The target was tRNA 5-hydroxyuridine methyltransferase from Oceanobacillus.

Target sequence: MEKDIESYLENLLPASSGAADVLEKYAEINHVPIINRSSMHMINLILKMKQPEKILEVGTAIGYSALRMLEGASKANIVTIEKDANRYQEAITNIKEQKRDNQIEVIFGDAAEVMQELAEKKLQYDVIFIDAAKGQYQVYFDLADKMLMPGGVLITDNVLFRGMVFSNEEVPKKYKTLVRKLRSYNEMLVNHPDYHTSIIPMDDGVSISYKK

Starting minibinder sequence: VIDDKDLEFDPDSDEEFLRWMLERAEALPPSTRRAIEKELRDFRKSDDSPAERRKYKVKIAKVMRSLEEGNARANQ

Predicted starting complex, target first:
């Protein structure tokens, strides 16, 4: 999407308020990667339509997206996974400050290991949101597929990675393996017989996969 | 959030901190315990100053308290 179109659409978004505004400013100042506001707005549209009861998030960071997802699905319970001790504590603090600690559980650990434990407990989710470690998306998908209910929605952020995944231009050496993995992931999703998938070219790309 | 005066170990003692952490880690789920054990291994290898090590110990103790609180709720 061209920069002019992206800017126009971003300027149409509702202004962030309360905790969302504070966390967005904090993330900007401290260089904490959080989901783009346009992507978050689209995800919340999906959540309003789906009204999930149980959400699994892979990648908590400071808790921004977990808190924002409750704007779309106000009665949902969210399990979110973070492996960085600093980010884990920041998320716990932010979630408690918003009095959402009864709805949002943050698990400290490696995402693949935690997801394996959740799958072994036969836990099921209506929505799974993957927003971590781009080189691990296939691993996370294989685990998520075990836990996603039929009729559930899998959302993966950052699937086009600055356009490198689509571009004919030479990929920098340090990103060649990552780009190859993302291309394989996207091809797997769109060709998967159990899913109906669309890849949306918003920001760094978001895939939306409905499980049949 | 736990402040410094609630600590049950001497924050200037690496040995007391490690013992305190490892005893508490036993009750955590396997993946969470491994994440804590990795933090402690990285701490042992660190050449940070005594002041930086003290700050780390206080911070990670707060993380442990948060994990214990969450674990207690999950086991209710």
């Amino acid at each position: 999407m061209e920069k002019d179109i992206e800017s126009y659409l971003e300027n149409l978004l509702p202004a962030s308020s309360g905790a969302a505004d504070v966390l967005e400013k904090y993330a900007e100042i401290n260089h904490v990667p959080i989901i783009n506001r346009s992507s978050m707005h689209m995800i919340n549209l999906i959540l309003k339509m789906k009204q999930p009861e149980k959400i699994l998030e892979v990648g908590t960071a400071i808790g921004y997206s977990a808190l924002r997802m409750l704007e779309g699905a106000s009665k949902a319970n969210i399990v979110t996974i973070e492996k960085d001790a600093n980010r884990y504590q920041e998320a716990i603090t932010n979630i408690k400050e918003q009095k959402r600690d009864n709805q949002i559980e943050v698990i400290f650990g490696d995402a693949a290991e935690v997801m394996q434990e959740l799958a072994e407990k036969k836990l099921q989710y209506d929505v799974i949101f993957i927003d971590a470690a781009k080189g691990q998306y296939q691993v996370y998908f294989d685990l998520a597929d075990k836990m996603l209910m039929p009729g559930g929605v899998l959302i993966t952020d950052n699937v086009l990675f600055r356009g490198m995944v689509f571009s004919n231009e030479e990929v920098p050496k340090k990103y060649k393996t990552l780009v190859r993995k993302l291309r394989s992931y996207n091809e797997m999703l769109v060709n998967h017989p159990d899913y109906h998938t669309s890849i949306i070219p918003m920001d760094d790309g978001v895939s939306i996969s409905y499980k049949k | 959030v736990i402040d410094d005066k609630d600590l049950e170990f001497d924050p200037d003692s690496d040995e007391e901190f490690l013992r305190w952490m490892l005893e508490r880690a036993e009750a955590l789920p396997p993946s969470t315990r491994r994440a804590i054990e990795k933090e402690l291994r990285d701490f042992r290898k660190s050449d940070d100053s005594p002041a930086e090590r003290r700050k780390y110990k206080v911070k990670i103790a707060k993380v442990m308290r948060s994990l214990e609180e969450g674990n207690a709720r999950a086991n209710q």

Every structure and outcome described here was computed from a model of the interface, and none was measured.

## Variant 1: R73->H

With R73->H engineered into the binder, the target was predicted to find it a looser partner. In the parent, at this point the starting design, R73 on helix 3 formed a salt bridge with target D101. Histidine is shorter and mostly uncharged, so it probably could not keep that pairing, although the variant's placement was too uncertain to show it.

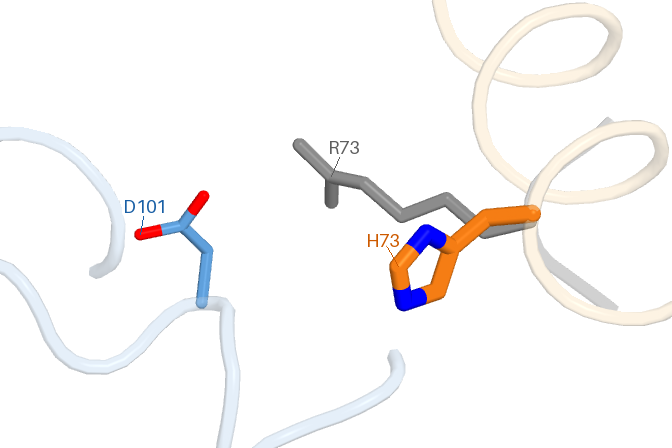
R73->H beside target D101, with the old side chain in gray, the new one in orange and the target in blue. Each close-up shows one of several predicted models, with close polar atoms joined by dashes; some don't hold up in repeat predictions, and the text doesn't count them.

## Variant 2: K59->L and K62->E

When K59->L and K62->E were introduced on helix 3, the computed verdict for binding was severe impairment. K59 had lain against target N86 and hydrogen-bonded to it, while K62 only grazed target Q89. No reliable binding mode emerged for the variant. Leucine's side chain cannot make that hydrogen bond, and glutamate reverses a charge at the edge of the site, so either swap or both could have been responsible.

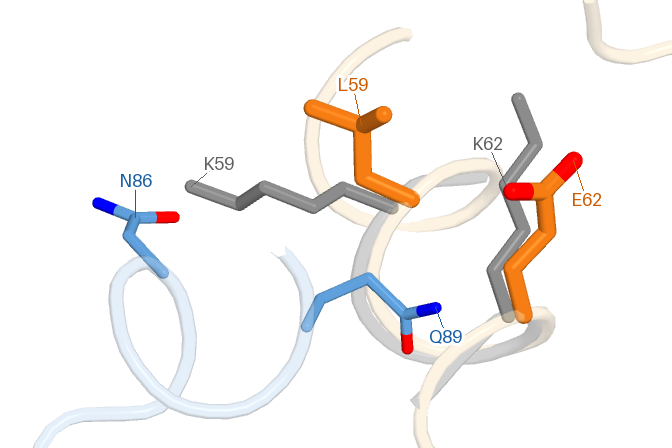
K59->L and K62->E laid onto the parent's pose, with target N86 and Q89.

## Variant 3: E69->Q

By prediction, E69->Q left the binder holding the target about as tightly as before. E69, on helix 3, had formed a salt bridge with target K96, which the neutral glutamine merely brushed. The bridge seemed to be worth little, as often happens when water competes for both charges. The parent kept E69.

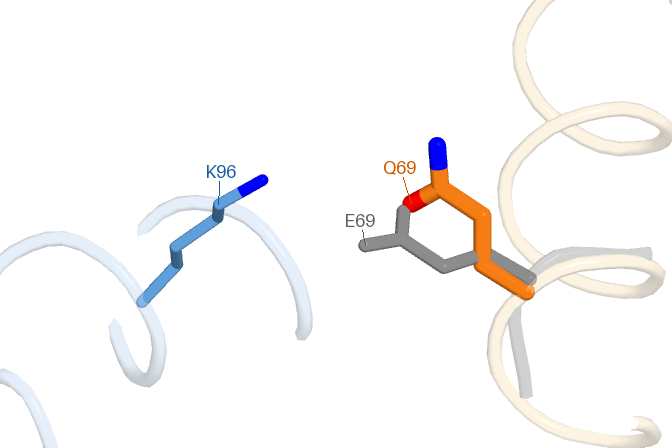
E69->Q next to target K96.

## Variant 4: E69->R

Computed binding for E69->R was essentially unaltered. Arginine gave up the bridge to target K96 and found no lasting contact in its place. Two positive charges might have repelled each other, but a long, flexible side chain can presumably turn away. Position 69 again looked tolerant, and the parent stayed as it was.

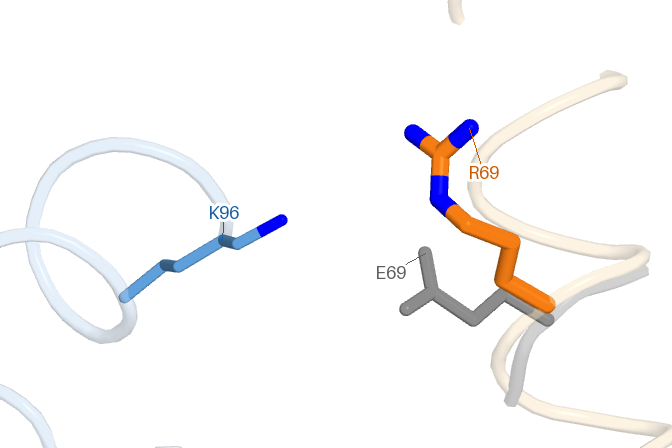
E69->R with target K96.

## Variant 5: A35->G

With A35->G built in, the binder became a looser partner in the model. The methyl group of A35, on helix 2, had rested on target F108, and the glycine variant could not be placed with any certainty. Glycine removes that nonpolar contact and also tends to destabilize a helix, and either effect could explain the loss.

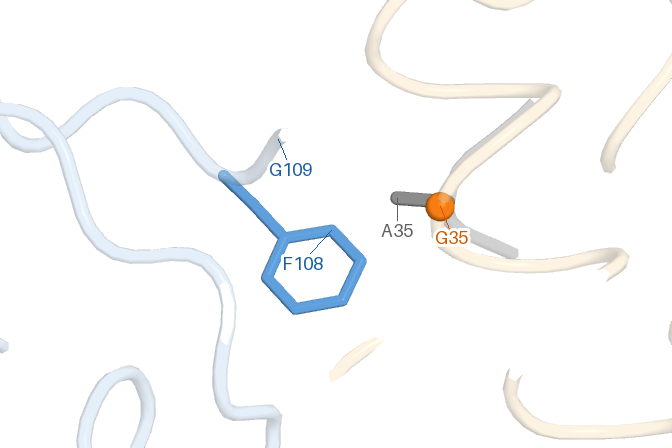
A35->G near target F108 and G109.

## Variant 6: T32->V and E69->Q

For T32->V together with E69->Q, the predicted verdict was a large impairment of binding. T32, on helix 2, had both packed against target F108 and hydrogen-bonded to its backbone, while E69 paired with target K96. The variant gave no trustworthy complex. Since E69->Q alone had made little difference, suspicion fell on the valine. It has nearly the shape of threonine but lacks the hydroxyl needed to satisfy a backbone group on the target's strand.

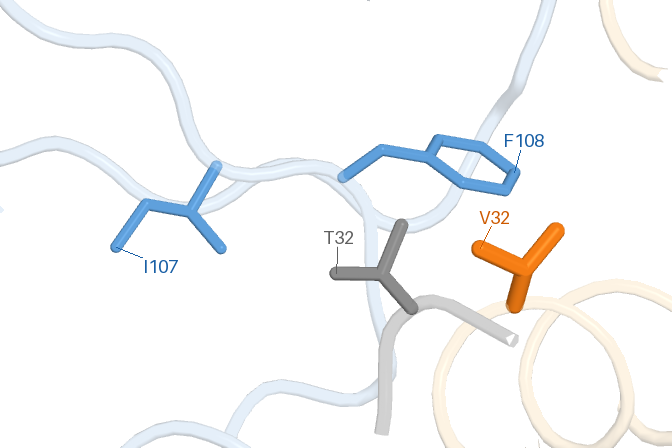
T32->V beside target I107 and F108.

## Variant 7: P30->Y

P30->Y was expected to leave the binder gripping the target less tightly. The compact proline ring, on helix 2, had sat against target E117. Tyrosine may have been too bulky there, or the helix may have missed proline's rigidity. With the variant's position on the target unresolved, the contacts could not distinguish these explanations.

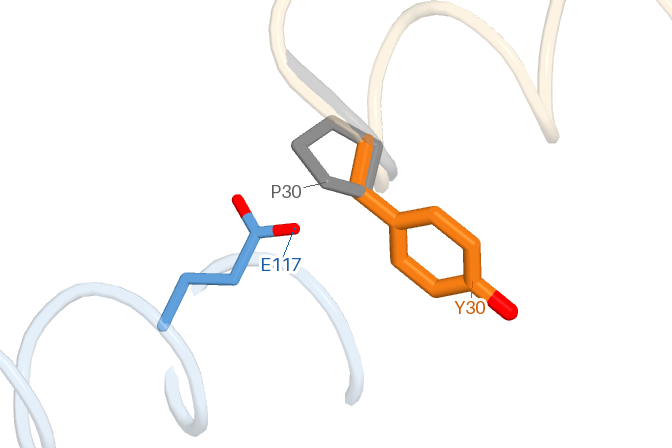
P30->Y next to target E117.

## Variant 8: S31->H and S66->W

The calculation for S31->H with S66->W gave weaker binding. S31, on helix 2, had nestled against target E113 and V114, hydrogen-bonding to target E117 through both backbone and side chain. S66, on helix 3, had hydrogen-bonded to target Q89. The variant had no convincing docked arrangement. Replacing small serines with rings plausibly crowded the interface, but neither swap could be blamed individually.

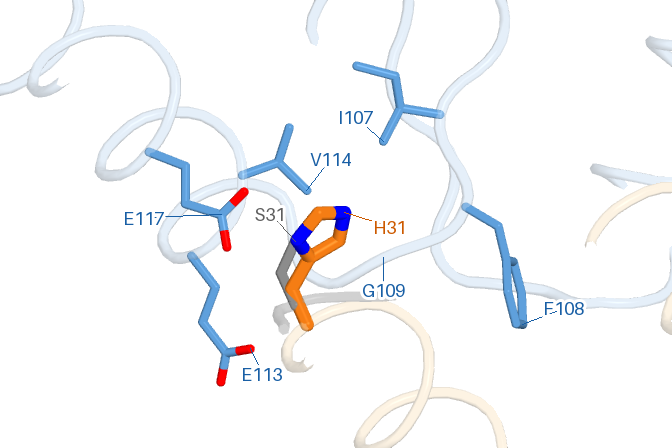
S31->H among target residues including F108, E113, V114 and E117.

## Variant 9: S31->D

Once S31->D was engineered in, the target was predicted to find the binder a far looser partner. The model did not settle on a binding mode, but the parent suggested a reason. Serine's hydroxyl had bonded to target E117, with target E113 close by. Aspartate normally cannot donate that hydrogen bond, and it would bring a negative charge up against both glutamates.

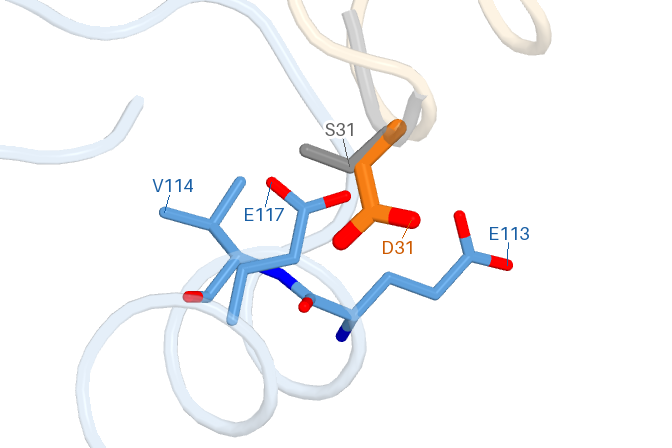
S31->D laid onto the parent's pose, with target E113, V114 and E117.

## Variant 10: L67->I

When L67->I was introduced, the computed verdict for binding was a large improvement. Leucine, on helix 3, had packed against target Y88 and F108, and isoleucine kept the same aromatic partners. Next door, binder S66 gained a contact with target I92. Moving the side chain's branch closer to the backbone may have let the helix seat more snugly, though the contacts hardly explained so large a gain. This variant became the parent.

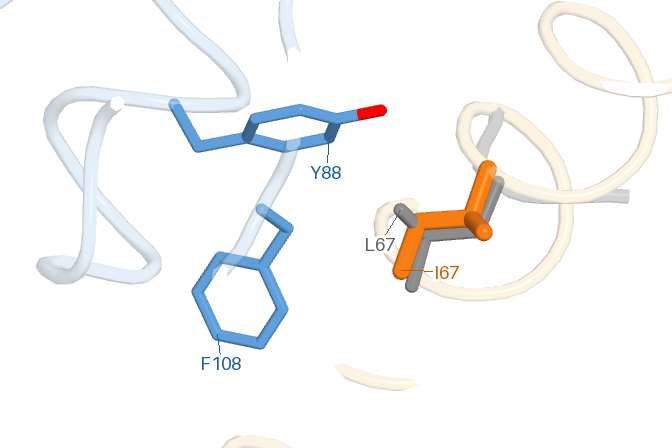
L67->I against target Y88 and F108.

## Variant 11: P30->A and R73->E

According to the prediction, P30->A with R73->E left the binder holding on less tightly than the new parent. P30 had only skimmed target E117 in that parent, and A30 made a backbone hydrogen bond to it. R73 had leaned on target D101 and formed a salt bridge, whereas E73 put a like charge beside that aspartate. Repulsion was the likelier cause, consistent with the histidine result, although these swaps were not tested separately. Neither was kept.

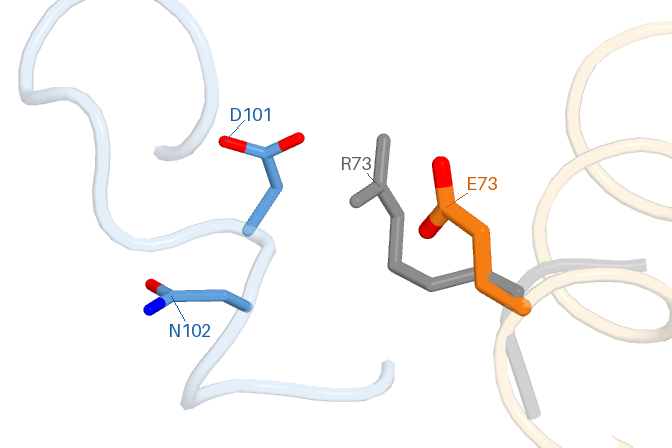
R73->E near target D101 and N102.

## Variant 12: K59->F

Computed binding for K59->F was weaker. Lysine had packed against target N86 and hydrogen-bonded to it, while phenylalanine spread across target A85, N86 and Q89 without that bond. Binder S66 also lost its contact with target I92. The broader footprint apparently did not repay those losses in this parent, which retained K59.

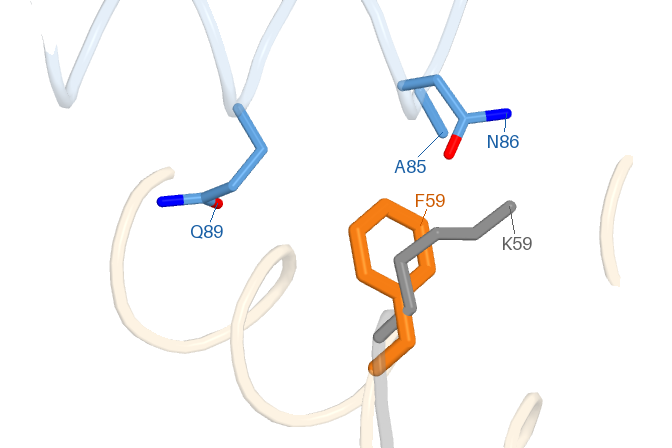
K59->F with target A85, N86 and Q89.

## Variant 13: I60->M

With I60->M built in, the binder became a tighter partner in the model. I60, on helix 3, had scarcely reached target A85, whereas methionine settled against it. Its longer, unbranched side chain probably closed a small gap over the alanine's methyl group. The swap was carried forward alongside I67.

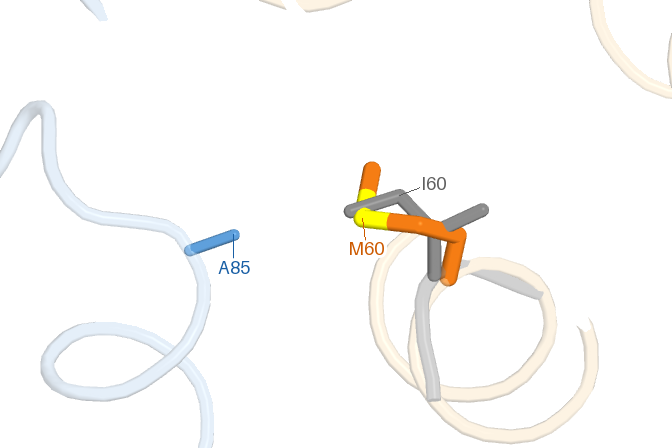
I60->M beside target A85.

## Variant 14: T32->N

For T32->N, the predicted verdict was a steep loss of binding. Asparagine preserved the hydrogen bond to the backbone of target F108 but lost threonine's packing against that residue. Taken with the valine variant, this suggested that position 32 needed a polar group and a close nonpolar fit together, which threonine supplies through its hydroxyl and methyl. T32 stayed.

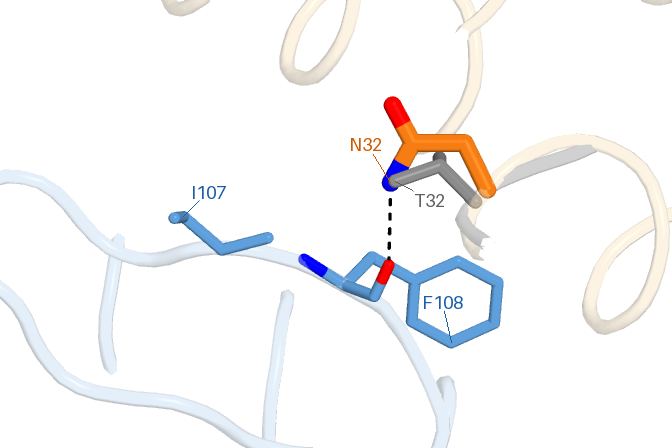
T32->N with target I107 and F108.

## Variant 15: S31->A and K59->F

Together, S31->A and K59->F were predicted to leave the binder holding the target more tightly. A31 gave up serine's side-chain hydrogen bond to target E117, but kept the backbone one and still fitted against target E113 and V114. F59 again traded the hydrogen bond to target N86 for contact across target A85, N86 and Q89. Elsewhere, binder K62 came to rest on target Q89, while binder M60 lost its packing with target A85 and binder V63 its backbone hydrogen bond to target Q89.

Because K59->F alone had fared worse, it was tempting to credit the alanine. However, the parent had since acquired M60, right beside position 59, so the gain could not be assigned to either swap. Both were kept.

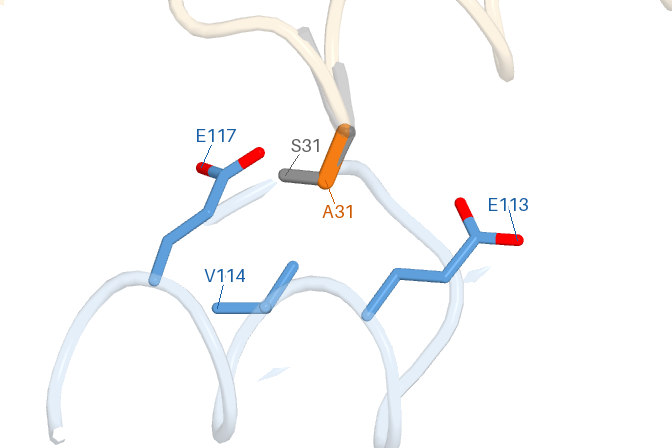
S31->A beside target E113, V114 and E117.

## The resulting design and the target's preferences

The best design carried S31->A, K59->F, I60->M and L67->I. It ranked far above the start, and its interface was predicted with confidence.

Final sequence: VIDDKDLEFDPDSDEEFLRWMLERAEALPPATRRAIEKELRDFRKSDDSPAERRKYKVFMAKVMRSIEEGNARANQ

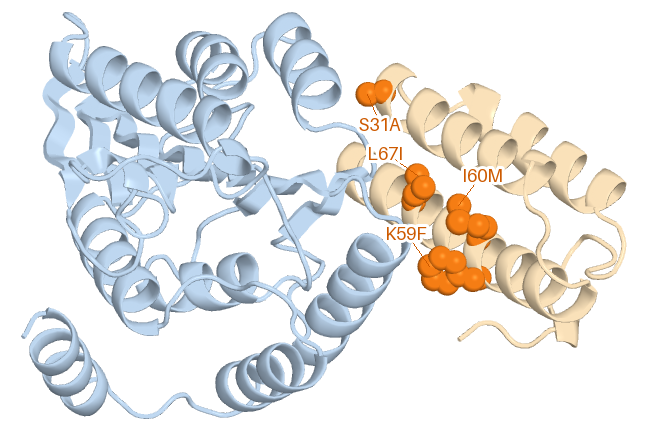
The whole final complex, with the target in pale blue, the binder in pale orange and the side chains that differ from the start as orange spheres.

The predictions favored a binder that fitted closely around target F108 and Y88. On helix 2, T32, A35 and I36 covered target F108. On helix 3, V63 met target Y88, and I67 reached both aromatic residues, with isoleucine much preferred to leucine. Position 32 was best served by threonine, which combined packing with a hydrogen bond to the target's backbone, and position 35 by alanine rather than glycine.

Near the target's acidic E113 and E117, the models favored a small, uncharged residue at binder position 31, flanked by compact P30 and by R34, which paired with target E113. At binder position 73 they favored arginine opposite target D101, whereas the salt bridge from position 69 to target K96 appeared dispensable. Around target A85, N86 and Q89, the preference seemed to depend on context: methionine helped at binder position 60, but phenylalanine at 59 appeared in an improved design only in company with other swaps.

The predictions argued against aspartate at binder position 31, asparagine or valine at 32, tyrosine at 30, glycine at 35 and giving up the arginine at 73. They also disfavored bulky rings at 31 and 66 together, and leucine at 59 combined with glutamate at 62.